The target is an amidohydrolase from the nematode order Rhabditida, and the sequence used here may be just one domain of it. Its binding site is a largely helical surface, where nonpolar side chains lie among charged residues and neighboring loops.

Target sequence: MASWCADHLRDTNAWSLEGLPLSVNSDEAAKMFDSAVRQLVSWTDCEQLGGISGTMERMMNAEPEFLMGRVFSLGLDAIGTGKSVRRHPSYKAELDVLLADSANLGTIREQRHAKAVHFFANGWD

The binder is a three-helix miniprotein of 66 residues, starting from this sequence: GRSREEFEEALKDFIKFLFEEQNIKNERVMRLNVKLAMYQADNKMRGDPDDDEMEKLKDELRRLLQ

This is the structural model for those sequences.
């Protein structure tokens, strides 16, 4: 499982050839996004990449404005770190900026991701 | 306020979209992911984790992804 999370990661061209284009310029960012999603959906850290945290750090360092990287990072914060829009005003601001940026720069698919995270991060109660 | 069911539905959409990014179509794997994410979110709210159940679900998930 852990080896799959680092195996044949998709660069920007590979993502596009599969009909899943990303609004990304960096091949490193695209590959780290691929791995980060694999690690999340398998609930398995890839030690080779420093776990999901190390993977996401490489991803965001390679392209800080990467739209889907921001979607993924903010979504994971709502699940794993206890952030909420009620207790963390800066987190809400990041979500609002993400939604606006996705509307201007994102594909329809990326806009759907951003909307889902924006709703999801509000939590319940 | 937002209900737990509304939160779960939004979470399901987030996970479903990630599955599309990986071309994963196994419905059981998706349901396990949603369940694990809900357990993680519940643990955050309660502070009383059910680590044994989560580990069982993770093991099943990994087996199905092989």
């Amino acid at each position: 499982m852990a080896s799959w999370c680092a195996d044949h990661l998709r660069d920007t061209n590979a993502w596009s050839l599969e009909g899943l284009p990303l609004s990304v310029n960096s091949d490193e960012a695209a590959k780290m996004f691929d791995s980060a999603v694999r690690q999340l959906v398998s609930w398995t850290d890839c030690e080779q990449l420093g776990g999901i945290s190390g993977t996401m750090e490489r991803m965001m360092n390679a392209e800080p404005e990467f739209l889907m990287g921001r979607v993924f990072s903010l979504g994971l914060d709502a699940i794993g770190t206890g952030k909420s829009v009620r207790r963390h005003p800066s987190y809400k601001a990041e979500l609002d900026v993400l939604l606006a940026d996705s509307a201007n720069l994102g594909t329809i698919r990326e806009q759907r991701h951003a909307k889902a995270v924006h709703f999801f991060a509000n939590g319940w109660d | 306020g937002r209900s737990r069911e509304e939160f779960e539905e939004a979470l399901k959409d987030f996970i479903k979209f990630l599955f599309e990014e990986q071309n994963i179509k196994n419905e059981r794997v998706m349901r396990l992911n949603v369940k694990l994410a809900m357990y993680q979110a519940d643990n955050k709210m309660r502070g009383d984790p059910d680590d044994d159940e989560m580990e069982k679900l993770k093991d099943e998930l990994r087996r199905l992804l092989q």

Binder helix 1 lies across target V37, F72, I79 and F120, while helices 2 and 3 meet around target W43. Each candidate below edits the running best, which is initially the starting design. All structures and binding outcomes here are computed, not measured.

## Candidate 1: N33L

Binder N33, in helix 2, rests on target V41 and hydrogen-bonds to its backbone and to target W43. Carrying N33L, the modelled complex appears far less stable than the running best. Leucine touches both residues but forms neither bond. Nonpolar contact probably cannot repay the loss of a well-placed amide, and N33 stays.

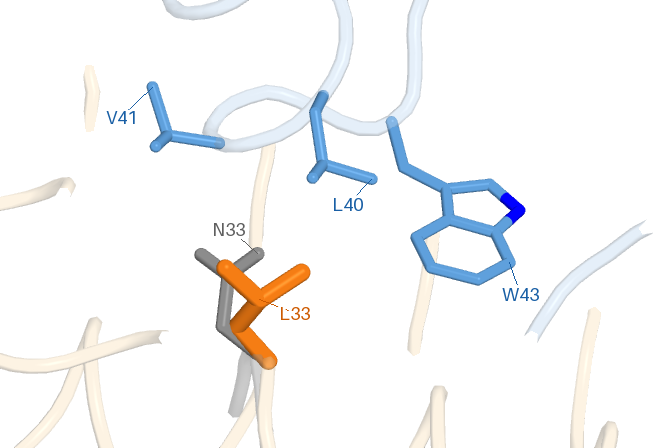
N33L beside target L40, V41 and W43, with the old side chain in gray, the new one in orange and target residues in blue. Only one of the repeated predictions is pictured each time, with dashes for its possible hydrogen bonds; a bond that most other predictions lack is treated as absent in the text.

## Candidate 2: M54Y

Binder M54, in helix 3, lies against target W43. The interaction made by the M54Y variant is predicted to lose strength against the running best. Tyrosine meets the same tryptophan and finds no new partner. Its rigid ring may fit less comfortably than flexible methionine, which is retained.

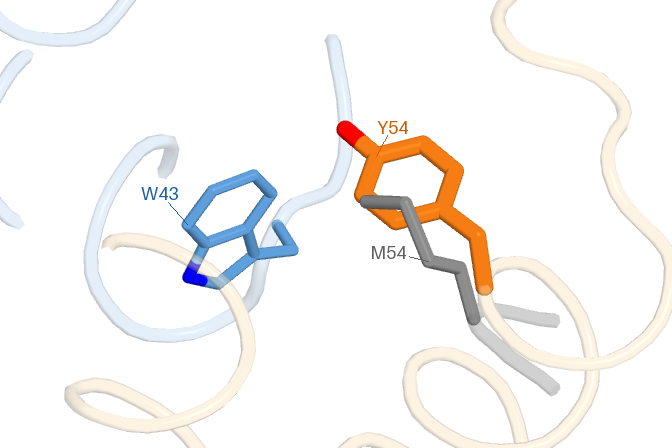
M54Y next to target W43.

## Candidate 3: L18I

Binder L18, in helix 1, nestles among target V37, L40 and F72. L18I is a large predicted loss for binding. Isoleucine trades target V37 for V41, and nearby binder E21 and Q22 lose hydrogen bonds to target H113 and R38, respectively. Branching next to the backbone may change how the helix sits, so even an isomer can be disruptive. The edit is dropped.

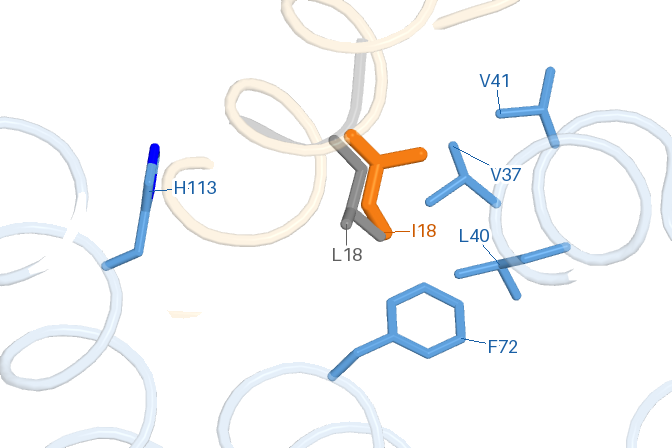
L18I among target V37, L40, V41, F72 and H113.

## Candidate 4: R2I+L18N

Binder R2, in the opening loop, touches target F119 and W124 and hydrogen-bonds to the backbone at F119 and D125. Binder L18 occupies the nonpolar patch just described. With R2I+L18N, the computed complex appears less stable than the running best.

Binder I2 loses the F119 bond but adds a backbone bond to target G123, while binder N18 reaches only target V37. A polar amide plausibly suits this patch poorly, though the two effects cannot be separated. Neither edit is kept.

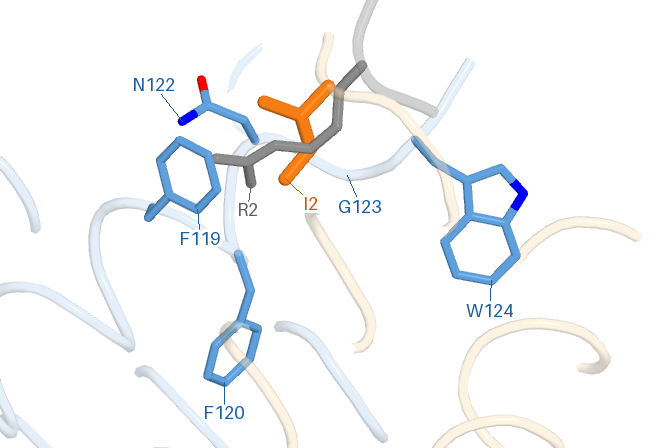
R2I near target F119, F120, N122, G123 and W124.

## Candidate 5: K44R

Binder K44, in helix 2, only grazes target A78 and K83. The K44R variant's interaction is expected to keep the strength of the running best. Arginine reaches target G80 and hydrogen-bonds to its backbone, but the cost of ordering a long side chain and displacing water may cancel the benefit. The running best is unchanged.

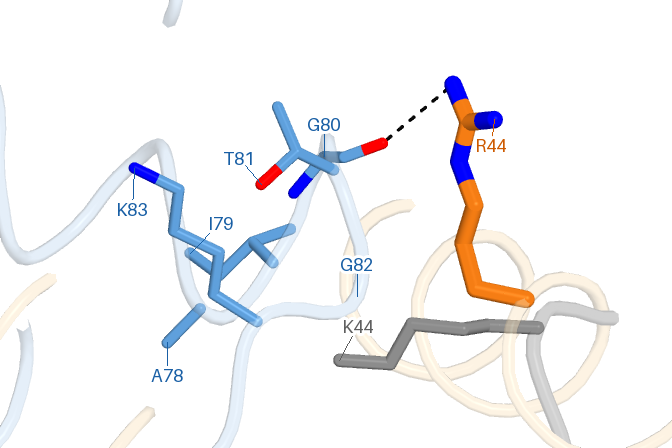
K44R along target A78 through K83.

## Candidate 6: L36F+M45W

In binder helix 2, L36 leans on target W43 and M45 on target W124. L36F+M45W is a large computed loss for binding. Both rings keep those partners, and binder W45 adds target S84. However, binder A41 parts from target W124, and binder K58 and R62 lose their links to target W43. The added bulk may crowd out neighbors, though neither edit can be blamed alone. Both are discarded.

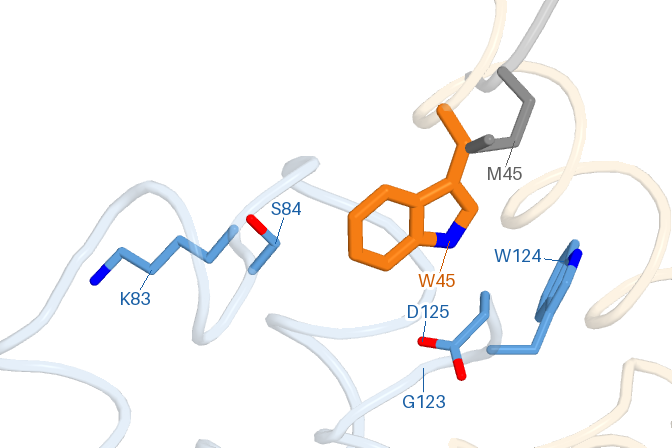
M45W with target K83, S84, G123, W124 and D125.

## Candidate 7: Q22T+L65V

Binder Q22, in helix 1, hydrogen-bonds to target D34 and R38 and touches V37. Binder L65, in helix 3, meets target M1 and S42. Carrying Q22T+L65V, the modelled complex looks much less stable than the running best.

Threonine touches target V37 and V41 without any of glutamine's hydrogen bonds, and valine keeps only target S42. Both side chains seem too short for their former partners, although their shares of the loss are unknown. The pair is set aside.

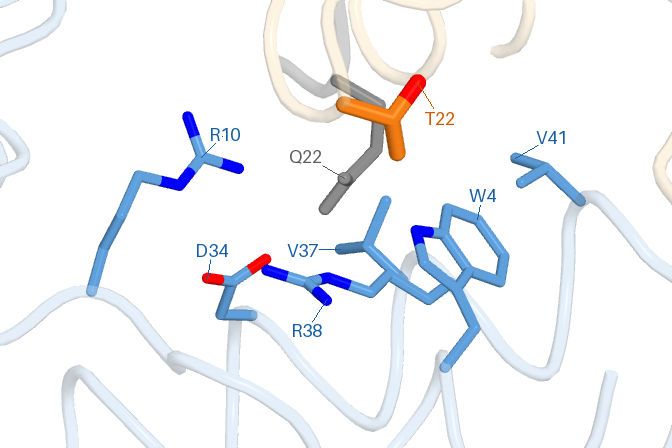
Q22T among target W4, R10, D34, V37, R38 and V41.

## Candidate 8: K58R

Binder K58, in helix 3, lies along target W43. The K58R variant's predicted interaction is weaker than that of the running best. Arginine gives up that packing and bonds to the W43 backbone, while binder R62 loses its own bond there. The two arginines may be competing for one partner, and lysine stays.

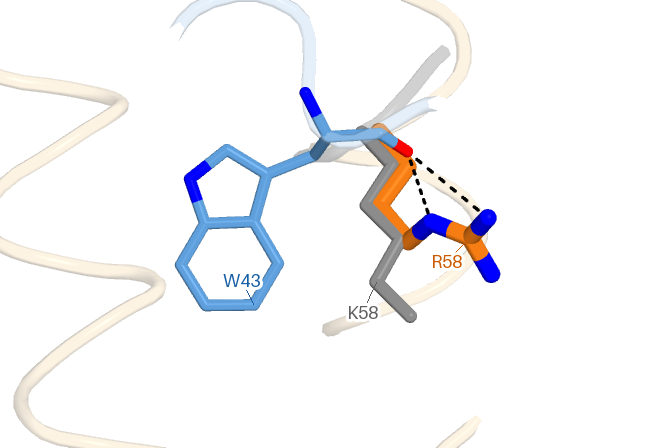
K58R beside target W43.

## Candidate 9: L36Y

Binder L36, the helix 2 neighbor of target W43, now changes alone. L36Y is predicted to be a large loss for binding. The complex cannot be modelled reliably, so no contacts are available to explain the result. Tyrosine may simply be too bulky or polar here, and it is not kept.

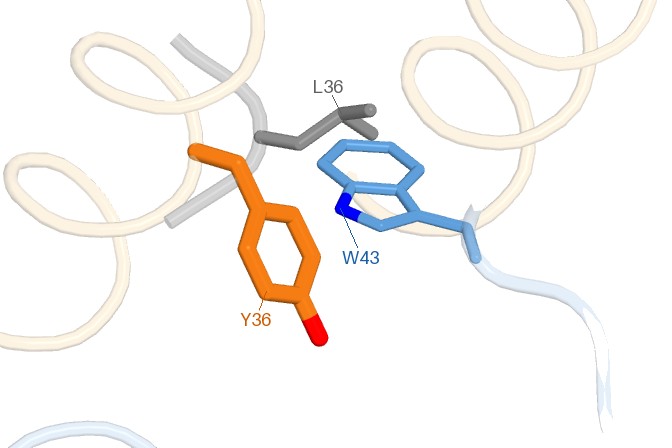
L36Y with target W43.

## Candidate 10: L36G

This edit removes the binder side chain at position 36 that rests on target W43. With L36G, the computed complex appears far less stable than the running best. Again the binder's placement is too uncertain to interpret. Glycine offers no side chain for packing and tends to loosen helices, either of which could matter. Leucine remains.

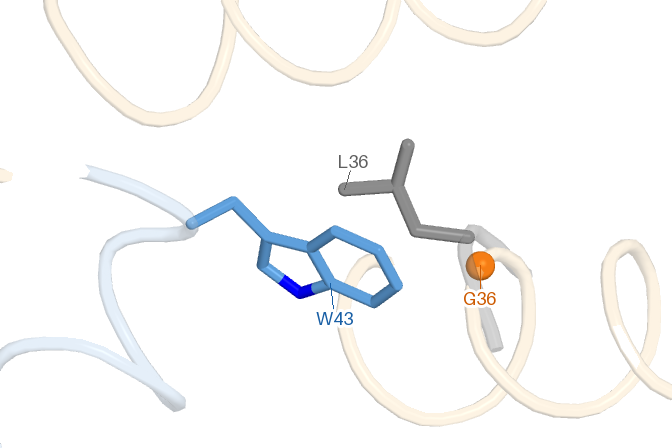
L36G with target W43.

## Candidate 11: R2M+F19W

Binder R2 engages target F119, W124 and D125, and binder F19, in helix 1, covers target V41. The interaction made by the R2M+F19W variant is expected to lose much strength against the running best.

Methionine touches target F119 and G123 and keeps the backbone bond to D125, but loses the F119 hydrogen bond and the W124 contact. Tryptophan finds no lasting partner on the target. Either change could be responsible, and both are dropped.

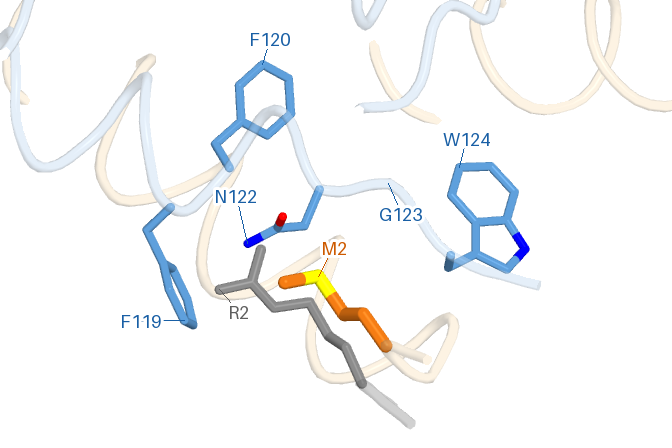
R2M near target F119, F120, N122, G123 and W124.

## Candidate 12: Q40M+M45R

In binder helix 2, Q40 touches target I79 and M45 touches target W124. Q40M+M45R is a predicted gain for binding. Methionine spans target W43 and I79, a nonpolar setting that probably suits it better than an amide. Arginine stays against target W124 and bonds to its backbone, despite the like charge of target R86 nearby. Neither edit can take the credit alone, and both enter the running best.

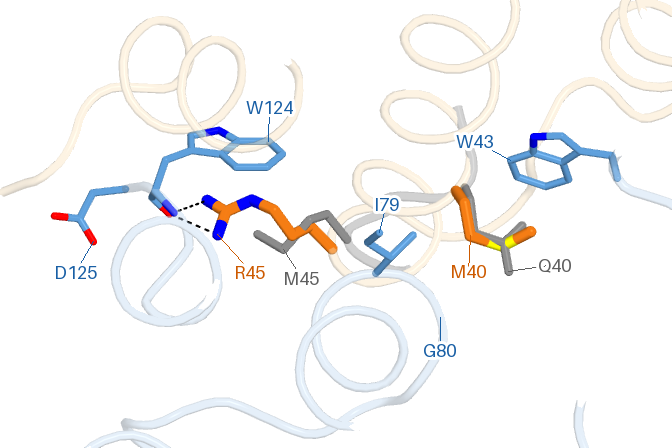
Q40M+M45R with target W43, I79, G80, W124 and D125.

## Candidate 13: L36K

Binder L36 now shares target W43 with binder M40. Carrying L36K, the modelled complex appears far less stable than the running best. Lysine still touches W43, but M40 no longer does, and binder L11 and L18 lose target I79 and L40, respectively. New bonds from binder K44 and R45 to the target backbone do not compensate. Taken together, the variants at position 36 suggest a need for both leucine's size and its nonpolar character. The edit is rejected.

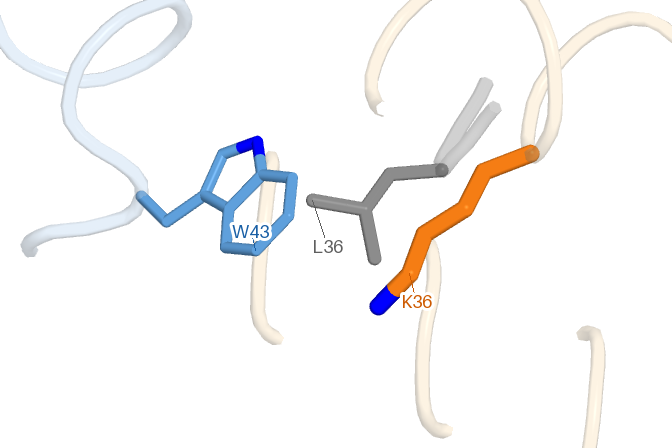
L36K next to target W43.

## Candidate 14: K44V

In the running best, binder K44 merely brushes target I79 and G82. The K44V variant's computed interaction gains strength over the running best. Valine settles against target G80 and T81, binder A37 reaches target I79, and binder R45 bonds to the backbone of target A78. A compact, uncharged side chain may seat this helix more snugly than lysine or arginine does. K44V is carried forward.

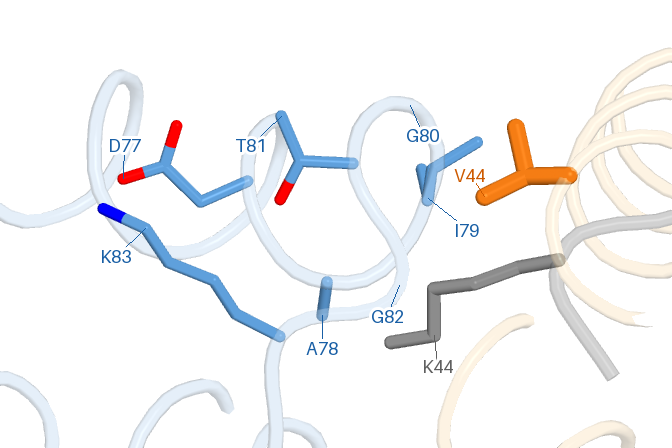
K44V along target D77 through K83.

## Candidate 15: S3T

Binder S3, in the opening loop, makes only glancing contact with target W124. S3T is predicted to be binding-neutral. Threonine remains just as peripheral, which probably explains why its extra methyl group matters little. Binder R45 loses its bond to the backbone of target W124 without evident cost. Serine stays.

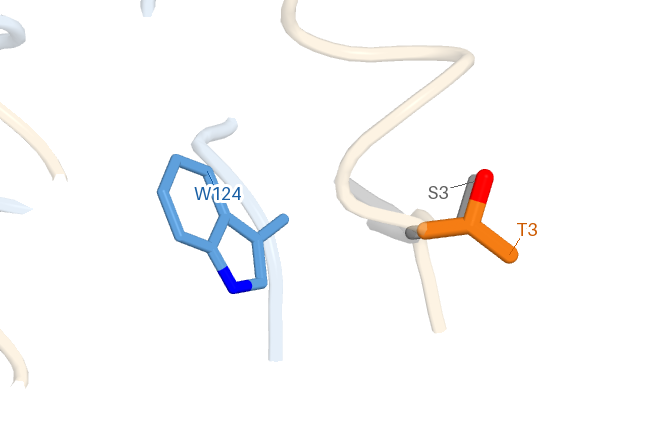
S3T near target W124.

## Candidate 16: F14W

Binder F14, in helix 1, sits among target G75, I79, V117 and F120. With F14W, the modelled complex appears more stable than the running best. Tryptophan keeps those partners, extends to target F72, H113 and A116, and hydrogen-bonds to H113. The larger ring probably fills spare room while giving its NH group a polar partner. F14W joins the running best.

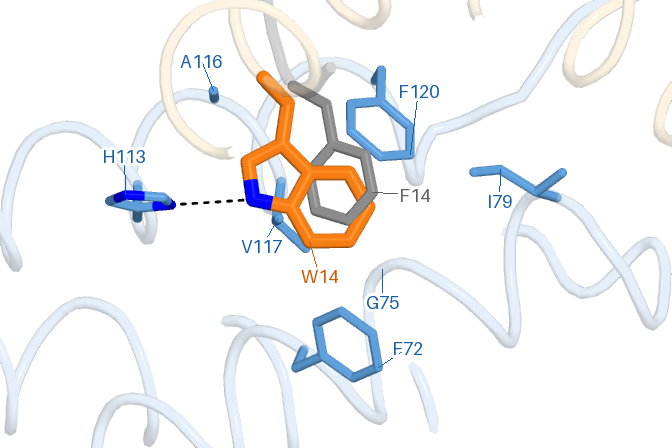
F14W among target F72, G75, I79, H113, A116, V117 and F120.

## Candidate 17: M40I

Binder M40 now contacts target W43, I79 and G80. The interaction made by the M40I variant is predicted to lose strength against the running best. Isoleucine keeps W43 and I79 but misses G80. Being nonpolar is apparently not enough here, and methionine's reach and flexibility may also count. M40 is retained.

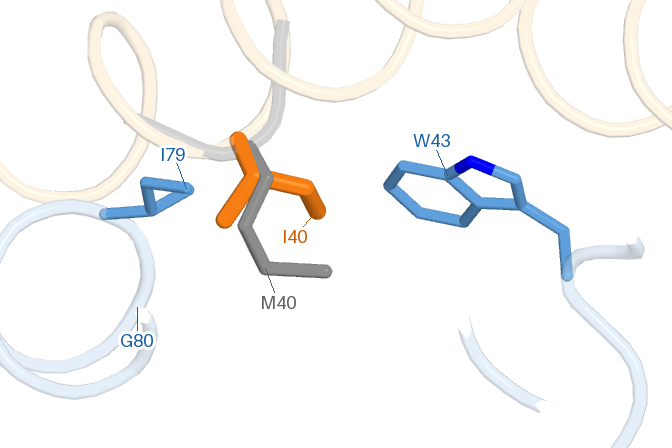
M40I beside target W43, I79 and G80.

## The resulting design

The best design overall is candidate 16, which carries F14W+Q40M+K44V+M45R. It is predicted to bind far better than the starting design, and its interface is modelled with confidence.

Final sequence: GRSREEFEEALKDWIKFLFEEQNIKNERVMRLNVKLAMYMADNVRRGDPDDDEMEKLKDELRRLLQ

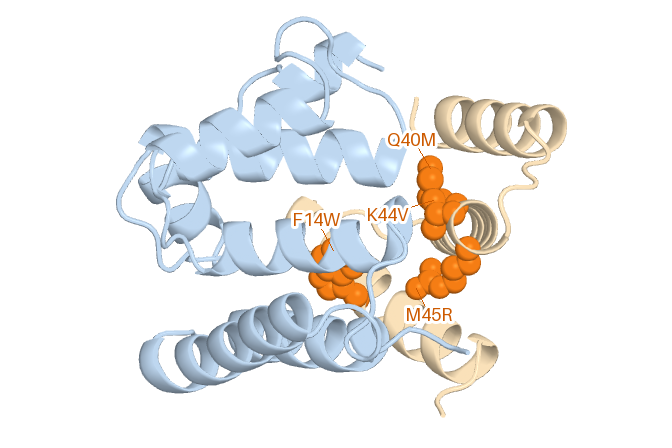
The whole final complex, with the target in pale blue, the binder in pale orange and the side chains changed by F14W+Q40M+K44V+M45R as orange spheres.

## What the target wants

Along binder helix 1, the predictions favor tryptophan at position 14, reaching from target F120 to F72 and H113, and leucine at 18. They also favor keeping the hydrogen-bonding asparagine at binder position 33 and probably the glutamine at 22, although the latter is changed only in a pair.

Around target W43, the preferred binder side chains are leucine at 36, methionine at 40 and 54, and lysine at 58. Compact valine at binder position 44 suits the surface at target G80 and T81. Arginine at 45 fits against target W124, though its separate contribution is unknown.

The predictions argue against aromatic residues, lysine or glycine at binder position 36, against isoleucine at 18 or 40, and against trading established hydrogen bonds for nonpolar contact. Extra bulk is favored where it reaches new target surface without displacing the main contacts around it.